# Changing a nanobody against Csm2

The target is the CRISPR system Cms protein Csm2, from Eubacteriales.

Target sequence: MVLEKTNYVDKAEDVVSELVRDKEGKLLLTTTKIRSLLSMVSTIYNEVLHYPSDKLNEDIVERLKYLKMRFAYEAGREDNNKKEKKNGKKIENPIRNLIRVAEIFETIEWIGDDKQRCILFCKYMESIVAYHKFYGGKD

Starting nanobody, numbered sequentially like the target: QVQLVESGGGLVQAGGSLRLSCAASGFTVSNYRIAWYRQAPGKEREWVAAILPGTGRTKYADSVKGRFTISRDNAKNTVYLQMNSLKPEDTAVYYCYVNILGKYWGQGTQVTVSA

Predicted structure:
């Protein structure tokens, strides 16, 4: 996904609007789970915000790739927790749903070593958490 | 028992207007993102418009901005697509869509815009 200063907030709302909801209209992704994911992003944001170059060094780029692995790990853990099937069909777990709808892996690849793209990604993720709260995510 | 039923399609001359309806049952429309998609012959199904849960904020594809308006009537549990200034390229089957632990589509309603 390509993020811009003028669109990342709106794209974040679109993402949350598309996340899976149960039959009562509640977001399946819990507040606890999304806060856990945001904490991993916040660590990178704090380091990159004041980075002295427009291009990130190899250590920060490696941490972005590691973040991708961390999202994959949390999605795999959630597969073990899912309890619901409908008509024999597997319901996509809420962490996989977030990764796919928000295009998290594609967006991390789009960052490359670019500082401003990394900042936009972090702000995009923060915006997703904010809209998740606004639309009444479960605790 | 989630069901979406589209209506209001038809034949109209270019420059004309149509209003599509999506009557929903088995869920409350204001709790979900409701979207319109369309599929022209030989083309992929494409997103047209959406109305967001709760707030009712609306979103449009660039090709229909300023001409189409999505709206919601919560008392009737129905979503509308007002289509103005229709063009031959708007000719398609129009579907409404919701995701509730899985994807649900209506049967579609044909819109044909003649030159």
């Amino acid at each position: 996904m390509v993020l811009e200063k003028t669109n990342y907030v709106d794209k974040a709302e679109d993402v949350v609007s598309e996340l899976v909801r149960d039959k009562e209209g509640k977001l399946l992704l819990t507040t606890t789970k999304i806060r856990s994911l945001l904490s991993m992003v916040s660590t990178i944001y704090n380091e990159v915000l004041h980075y002295p170059s427009d291009k990130l060094n190899e250590d920060i780029v490696e941490r972005l790739k590691y973040l991708k692995m961390r999202f994959a790990y949390e999605a795999g853990r959630e597969d073990n927790n899912k309890k619901e099937k409908k008509n024999g069909k597997k319901i996509e777990n809420p962490i996989r749903n977030l990764i796919r709808v928000a295009e998290i892996f594609e967006t991390i690849e789009w960052i490359g070593d670019d500082k401003q793209r990394c900042i936009l990604f972090c702000k995009y993720m923060e915006s997703i958490v904010a809209y998740h709260k606004f639309y009444g995510g479960k605790d | 028992q989630v069901q979406l039923v589209e209506s209001g399609g038809g034949l109209v001359q270019a420059g004309g207007s149509l209003r599509l309806s999506c009557a929903a049952s088995g869920f409350t429309v204001s709790n979900y993102r409701i979207a319109w998609y369309r599929q022209a012959p030989g083309k992929e199904r494409e997103w047209v418009a959406a109305i967001l849960p709760g707030t009712g904020r609306t979103k449009y594809a660039d090709s229909v901005k300023g001409r189409f308006t999505i709206s919601r009537d919560n008392a009737k549990n129905t979503v509308y697509l007002q289509m103005n200034s229709l063009k031959p390229e708007d000719t398609a089957v129009y579907y409404c869509y919701v995701n509730i632990l899985g994807k649900y589509w209506g049967q579609g309603t044909q819109v044909t815009v003649s030159a």

All structures and binding effects here are computed predictions, not experimental measurements.

## Y32K, P53L and I100L

Q: The binder's Y32 (CDR1) lies against target R21 and G25 and hydrogen-bonds to the D22, K23 and G25 backbone. Its P53 (CDR2) touches target R21 and Y135, and its I100 (CDR3) touches target K23. If I introduce Y32K, P53L and I100L, does binding go down?

A: Yes, predicted binding drops sharply. No reliable bound arrangement emerges, and this variant cannot separate the three changes.

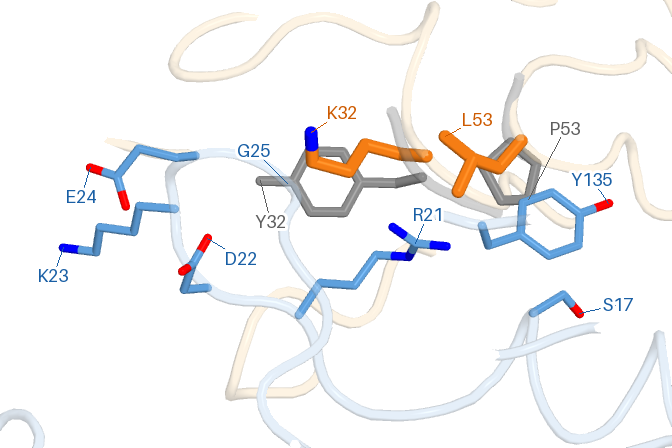
Y32K and P53L overlaid on the baseline's pose near target R21–G25 and Y135, with old side chains gray, new ones orange and target residues blue. Dashes in these pictures mark polar contacts in a single prediction; the discussion ignores those that don't recur across predictions.

## R33E

Q: The binder's R33 (CDR1) touches target S17 and forms a salt bridge with E18. Does the R33E variant hold on more tightly?

A: Seemingly not; its predicted grip stays similar. E33 sits near the like-charged target E18, while binder R57 gains a salt bridge to target D14 and binder K59 loses one. The bridge to E18 appears dispensable. The baseline stays.

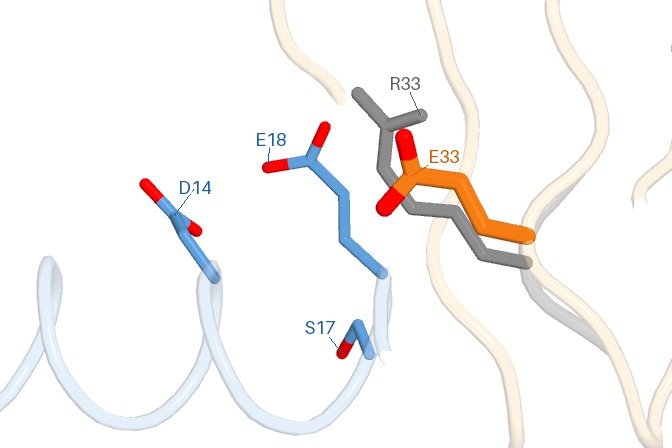
R33E beside target D14, S17 and E18.

## Y32A

Q: Does Y32A, removing the binder's ring from the target's R21–G25 loop, improve complementarity?

A: No, predicted binding is essentially unchanged, so the baseline stays. A32 makes no lasting contact, but binder N31 settles against target E24 and G25, perhaps compensating.

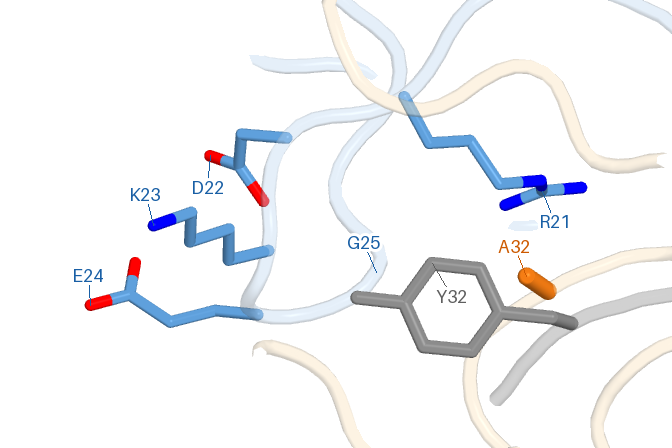
Y32A beside target R21–G25.

## Y32L, R33N and Y104R

Q: Binder Y32 contacts the target's R21–G25 loop, R33 pairs with target E18, and Y104 (CDR3) grazes target K86. Do Y32L, R33N and Y104R weaken the interaction?

A: Yes, the modelled interaction weakens. L32 still touches target R21 and G25 but lacks the hydrogen bonds, and N33 scarcely reaches S17 and E18. R104 brings a positive charge near target K86, so repulsion may contribute.

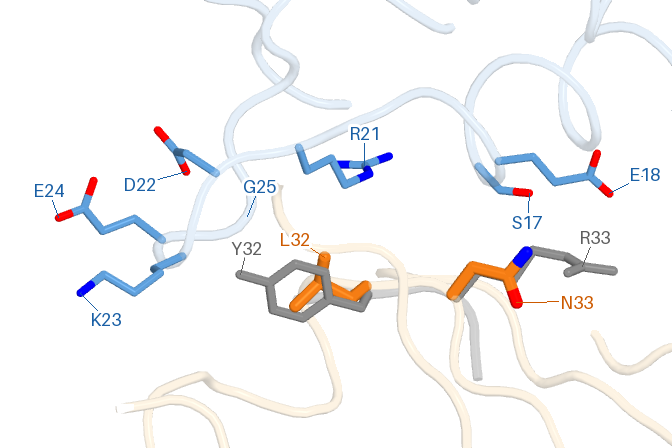
Y32L and R33N near target S17, E18 and R21–G25.

## P53A, I100L and L101Y

Q: Binder P53 touches target R21 and Y135, and binder I100 touches K23. The binder's L101 (CDR3) nestles among target R21, D22, L28 and I91, with a backbone-to-backbone hydrogen bond to R21. Would P53A, I100L and L101Y hurt the grip?

A: Yes, predicted binding weakens greatly, with no dependable pose. Tyrosine may be too bulky for the leucine's site, though the other changes could be responsible.

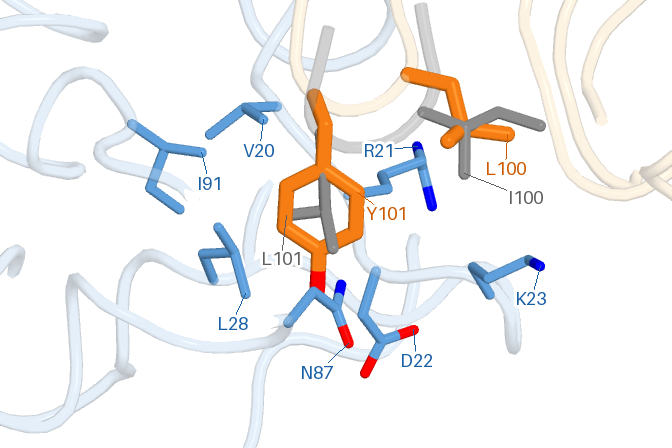
L101Y and I100L near target R21, K23, L28 and I91.

## L101W

Q: What happens when the binder carries only L101W, replacing the leucine among target R21, D22, L28 and I91?

A: Predicted binding deteriorates badly. W101 keeps the backbone bond and touches target L28 and I91, but no longer packs against R21 or D22. Binder R33 also loses target S17 and E18, suggesting that the large ring shifts the binder.

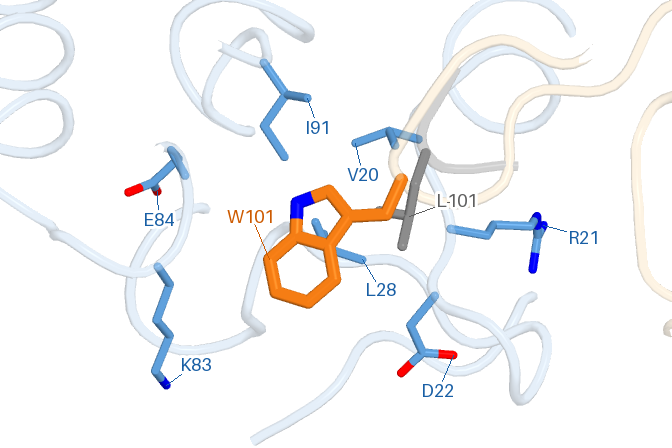
L101W among target R21, D22, L28 and I91.

## Y32K

Q: Binder Y32 hydrogen-bonds to the backbone of the target's R21–G25 loop. If I introduce Y32K alone, does binding go down?

A: Yes, predicted binding plunges, and no pose is trustworthy. Since alanine is tolerated, losing the ring is an unlikely explanation. Lysine's charge may sit poorly near target R21 and K23.

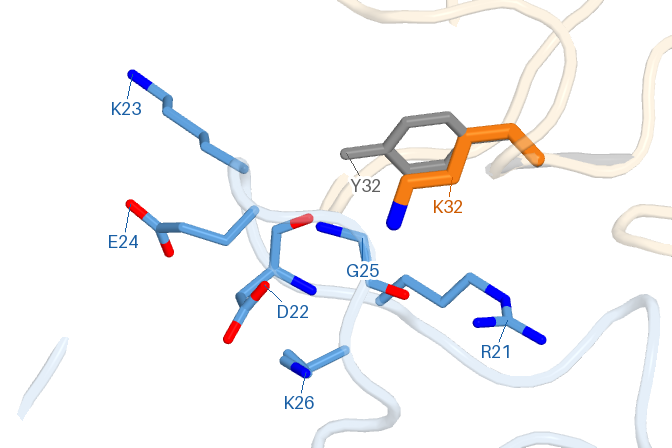
Y32K overlaid on the baseline's pose beside target R21–K26.

## Y32E

Q: Does the Y32E variant, with an acid replacing the binder's tyrosine against target R21 and G25, hold on more tightly?

A: Seemingly not; its predicted grip loosens drastically, again without a credible pose. The target loop mixes basic residues with acidic D22 and E24, and may disfavor either charge at this position.

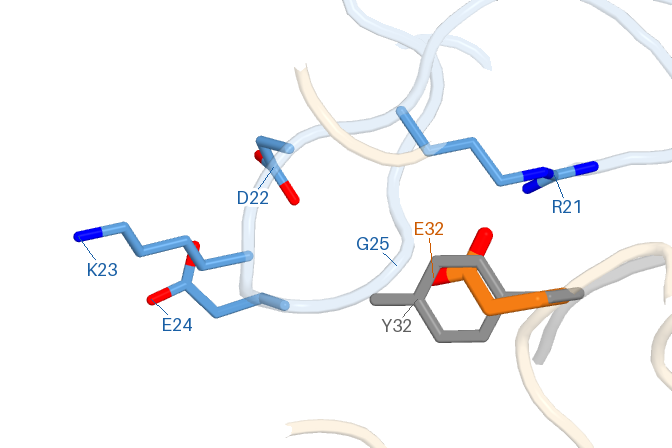
Y32E beside target R21–G25.

## Y32L, T55V and L101F

Q: Binder Y32 and L101 both contact the target's R21–G25 loop, while its T55 (CDR2) rests on target F134 and Y135. Do Y32L, T55V and L101F improve complementarity?

A: No, predicted binding is much worse, and the binder finds no convincing placement. An aromatic at 101 is a plausible cause, given L101W, but is not isolated here.

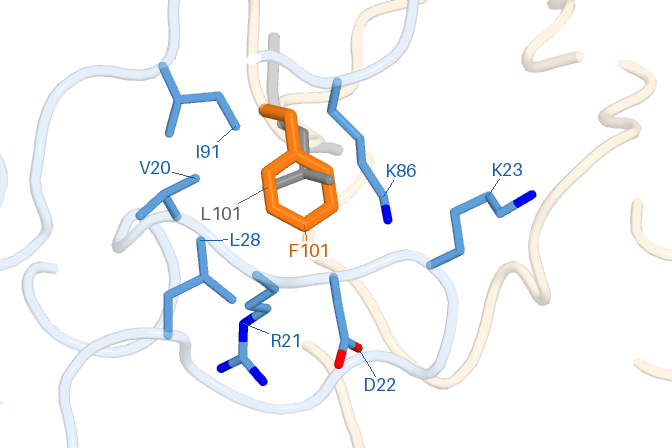
L101F near target R21, D22, L28 and I91.

## N31R, R33Y and K103E

Q: Binder N31 (CDR1) brushes target R21, E24 and G25, R33 pairs with target E18, and K103 (CDR3) has no stable contact. Do N31R, R33Y and K103E weaken the interaction?

A: No, the predicted interaction tightens, and this variant becomes the baseline. R31 remains peripheral, Y33 lies against target E18, and E103's backbone hydrogen-bonds to target K89. Binder L101 gains a backbone bond to target E92, and binder R57 a salt bridge to D14. An acid may suit the lysine-rich loop around K89, but no single change can take the credit.

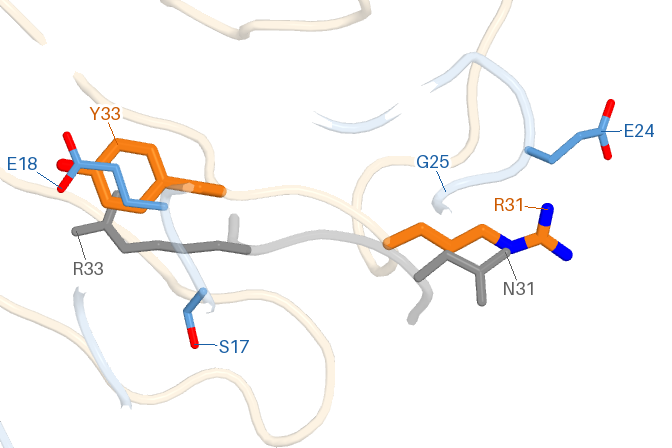
R33Y and N31R near target S17, E18, E24 and G25.

## R31N, G54I and L101E

Q: Binder R31 skims target R21, E24 and G25, and G54 (CDR2) has no regular contact. Binder L101 now touches target D22, K23 and L28 and bonds to the R21 and E92 backbone. Would R31N, G54I and L101E hurt the grip?

A: Yes, binding is predicted to weaken. N31 stays marginal and I54 reaches target Y135, but E101 loses K23 and the E92 bond. Binder E103 also lets go of target K89. An acid probably fits poorly between target D22 and hydrophobic L28, though the changes are not separated.

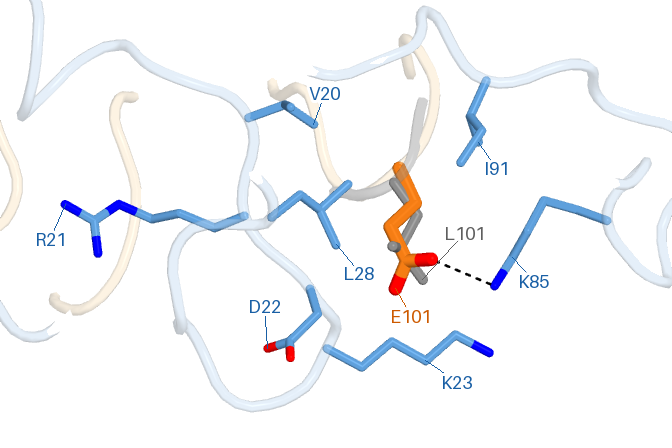
L101E near target R21, D22, K23 and L28.

## P53H, R57Y and L101Q

Q: In the baseline, binder P53 touches target S17, R57 (CDR2) forms salt bridges with target E13 and D14, and L101 bonds to target R21 and E92. What happens with P53H, R57Y and L101Q?

A: Predicted binding deteriorates severely. H53 adds hydrogen bonds to target S17 and R21, but Y57 has no persistent contact and Q101 loses K23 and E92. Those losses plausibly outweigh the gains.

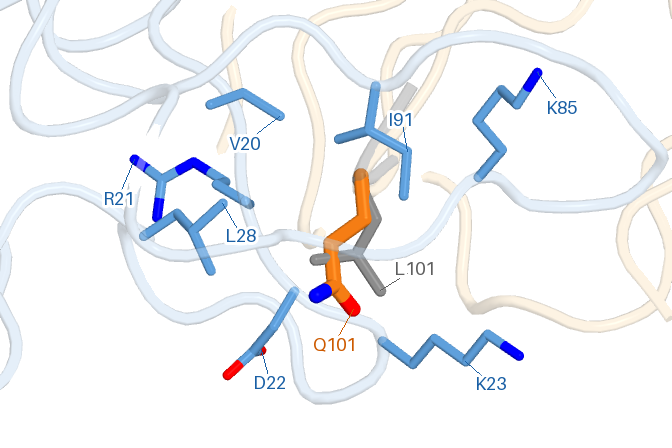
L101Q near target R21, D22, K23 and L28.

## R57N

Q: Binder R57 pairs with the acidic target residues E13 and D14. If I introduce R57N alone, does binding go down?

A: Yes, predicted binding drops. N57 hardly reaches target E13, both salt bridges vanish, and binder L101 loses its bond to target E92. This acidic patch appears to favor a long, positive side chain.

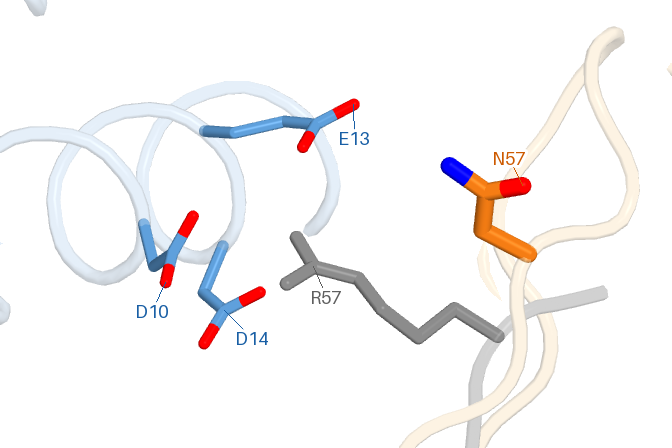
R57N near target D10, E13 and D14.

## L52N

Q: Binder L52 (CDR2) rests against target D14 and S17. Does the L52N variant hold on more tightly?

A: Seemingly yes; predicted binding improves, making this the baseline. N52 hydrogen-bonds to both residues, although binder R57 gives up its bridge to target E13. A similarly sized amide probably satisfies these polar groups as leucine cannot.

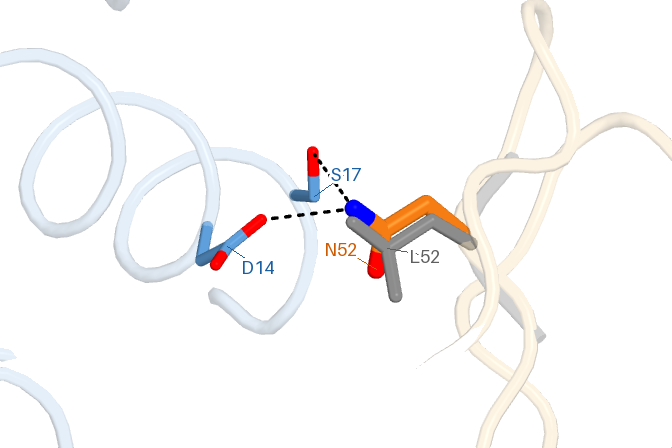
L52N beside target D14 and S17.

## Y33L, G102L and E103A

Q: Binder Y33 touches target E18, G102 (CDR3) lightly meets target V20, K89 and E92, and E103's backbone bonds to target K89. Do Y33L, G102L and E103A improve complementarity?

A: No, predicted binding worsens. L33 touches target S17 and E18, and L102 reaches K86 and I91, but the bonds to K89 and E92 disappear. Binder N99 and Y104 also lose target V20 and K89, respectively. Replacing the flexible glycine may reshape CDR3, although the other changes could matter too.

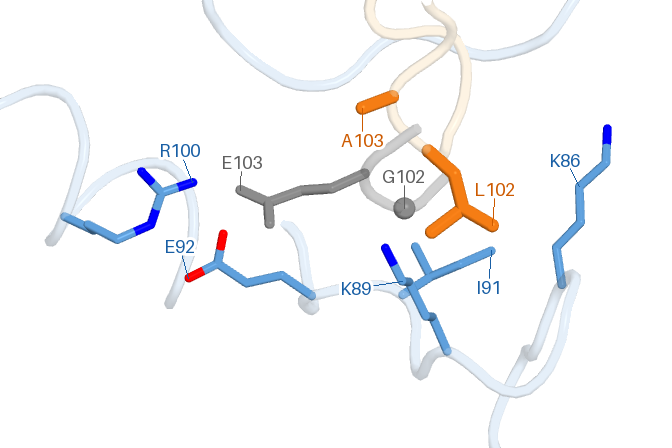
G102L and E103A near target K86, K89, I91 and E92.

## What the target wants

The best design carries N31R, R33Y, L52N and K103E, and is predicted to bind far better than the starting nanobody, with a confidently modelled interface.

Final sequence: QVQLVESGGGLVQAGGSLRLSCAASGFTVSRYYIAWYRQAPGKEREWVAAINPGTGRTKYADSVKGRFTISRDNAKNTVYLQMNSLKPEDTAVYYCYVNILGEYWGQGTQVTVSA

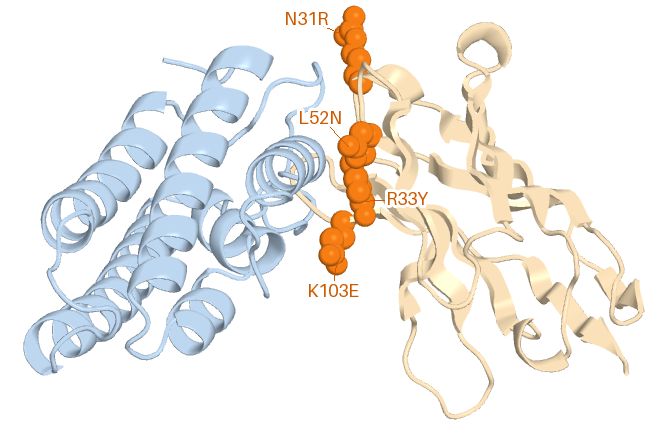
The final complex, with the target pale blue, the binder pale orange and side chains that differ from the start as orange spheres.

Against the target's helix, the predictions favor a small hydrogen-bonding side chain at binder 52 for D14 and S17, and arginine at binder 57 to pair with D14. Binder 33 need not form a salt bridge with target E18.

Against the target's loops, they favor leucine at binder 101, beside D22, K23 and L28, with backbone bonds to R21 and E92. Binder Y32 hydrogen-bonds to the target backbone, though alanine is tolerated. Binder G102 and E103 are worth keeping near target K89, but that evidence comes only from combined changes.

The predictions argue against either charge at binder 32, tryptophan at 101 and losing the arginine at 57. Other aromatic or polar residues at 101 also look unfavorable, although they appear only in combinations.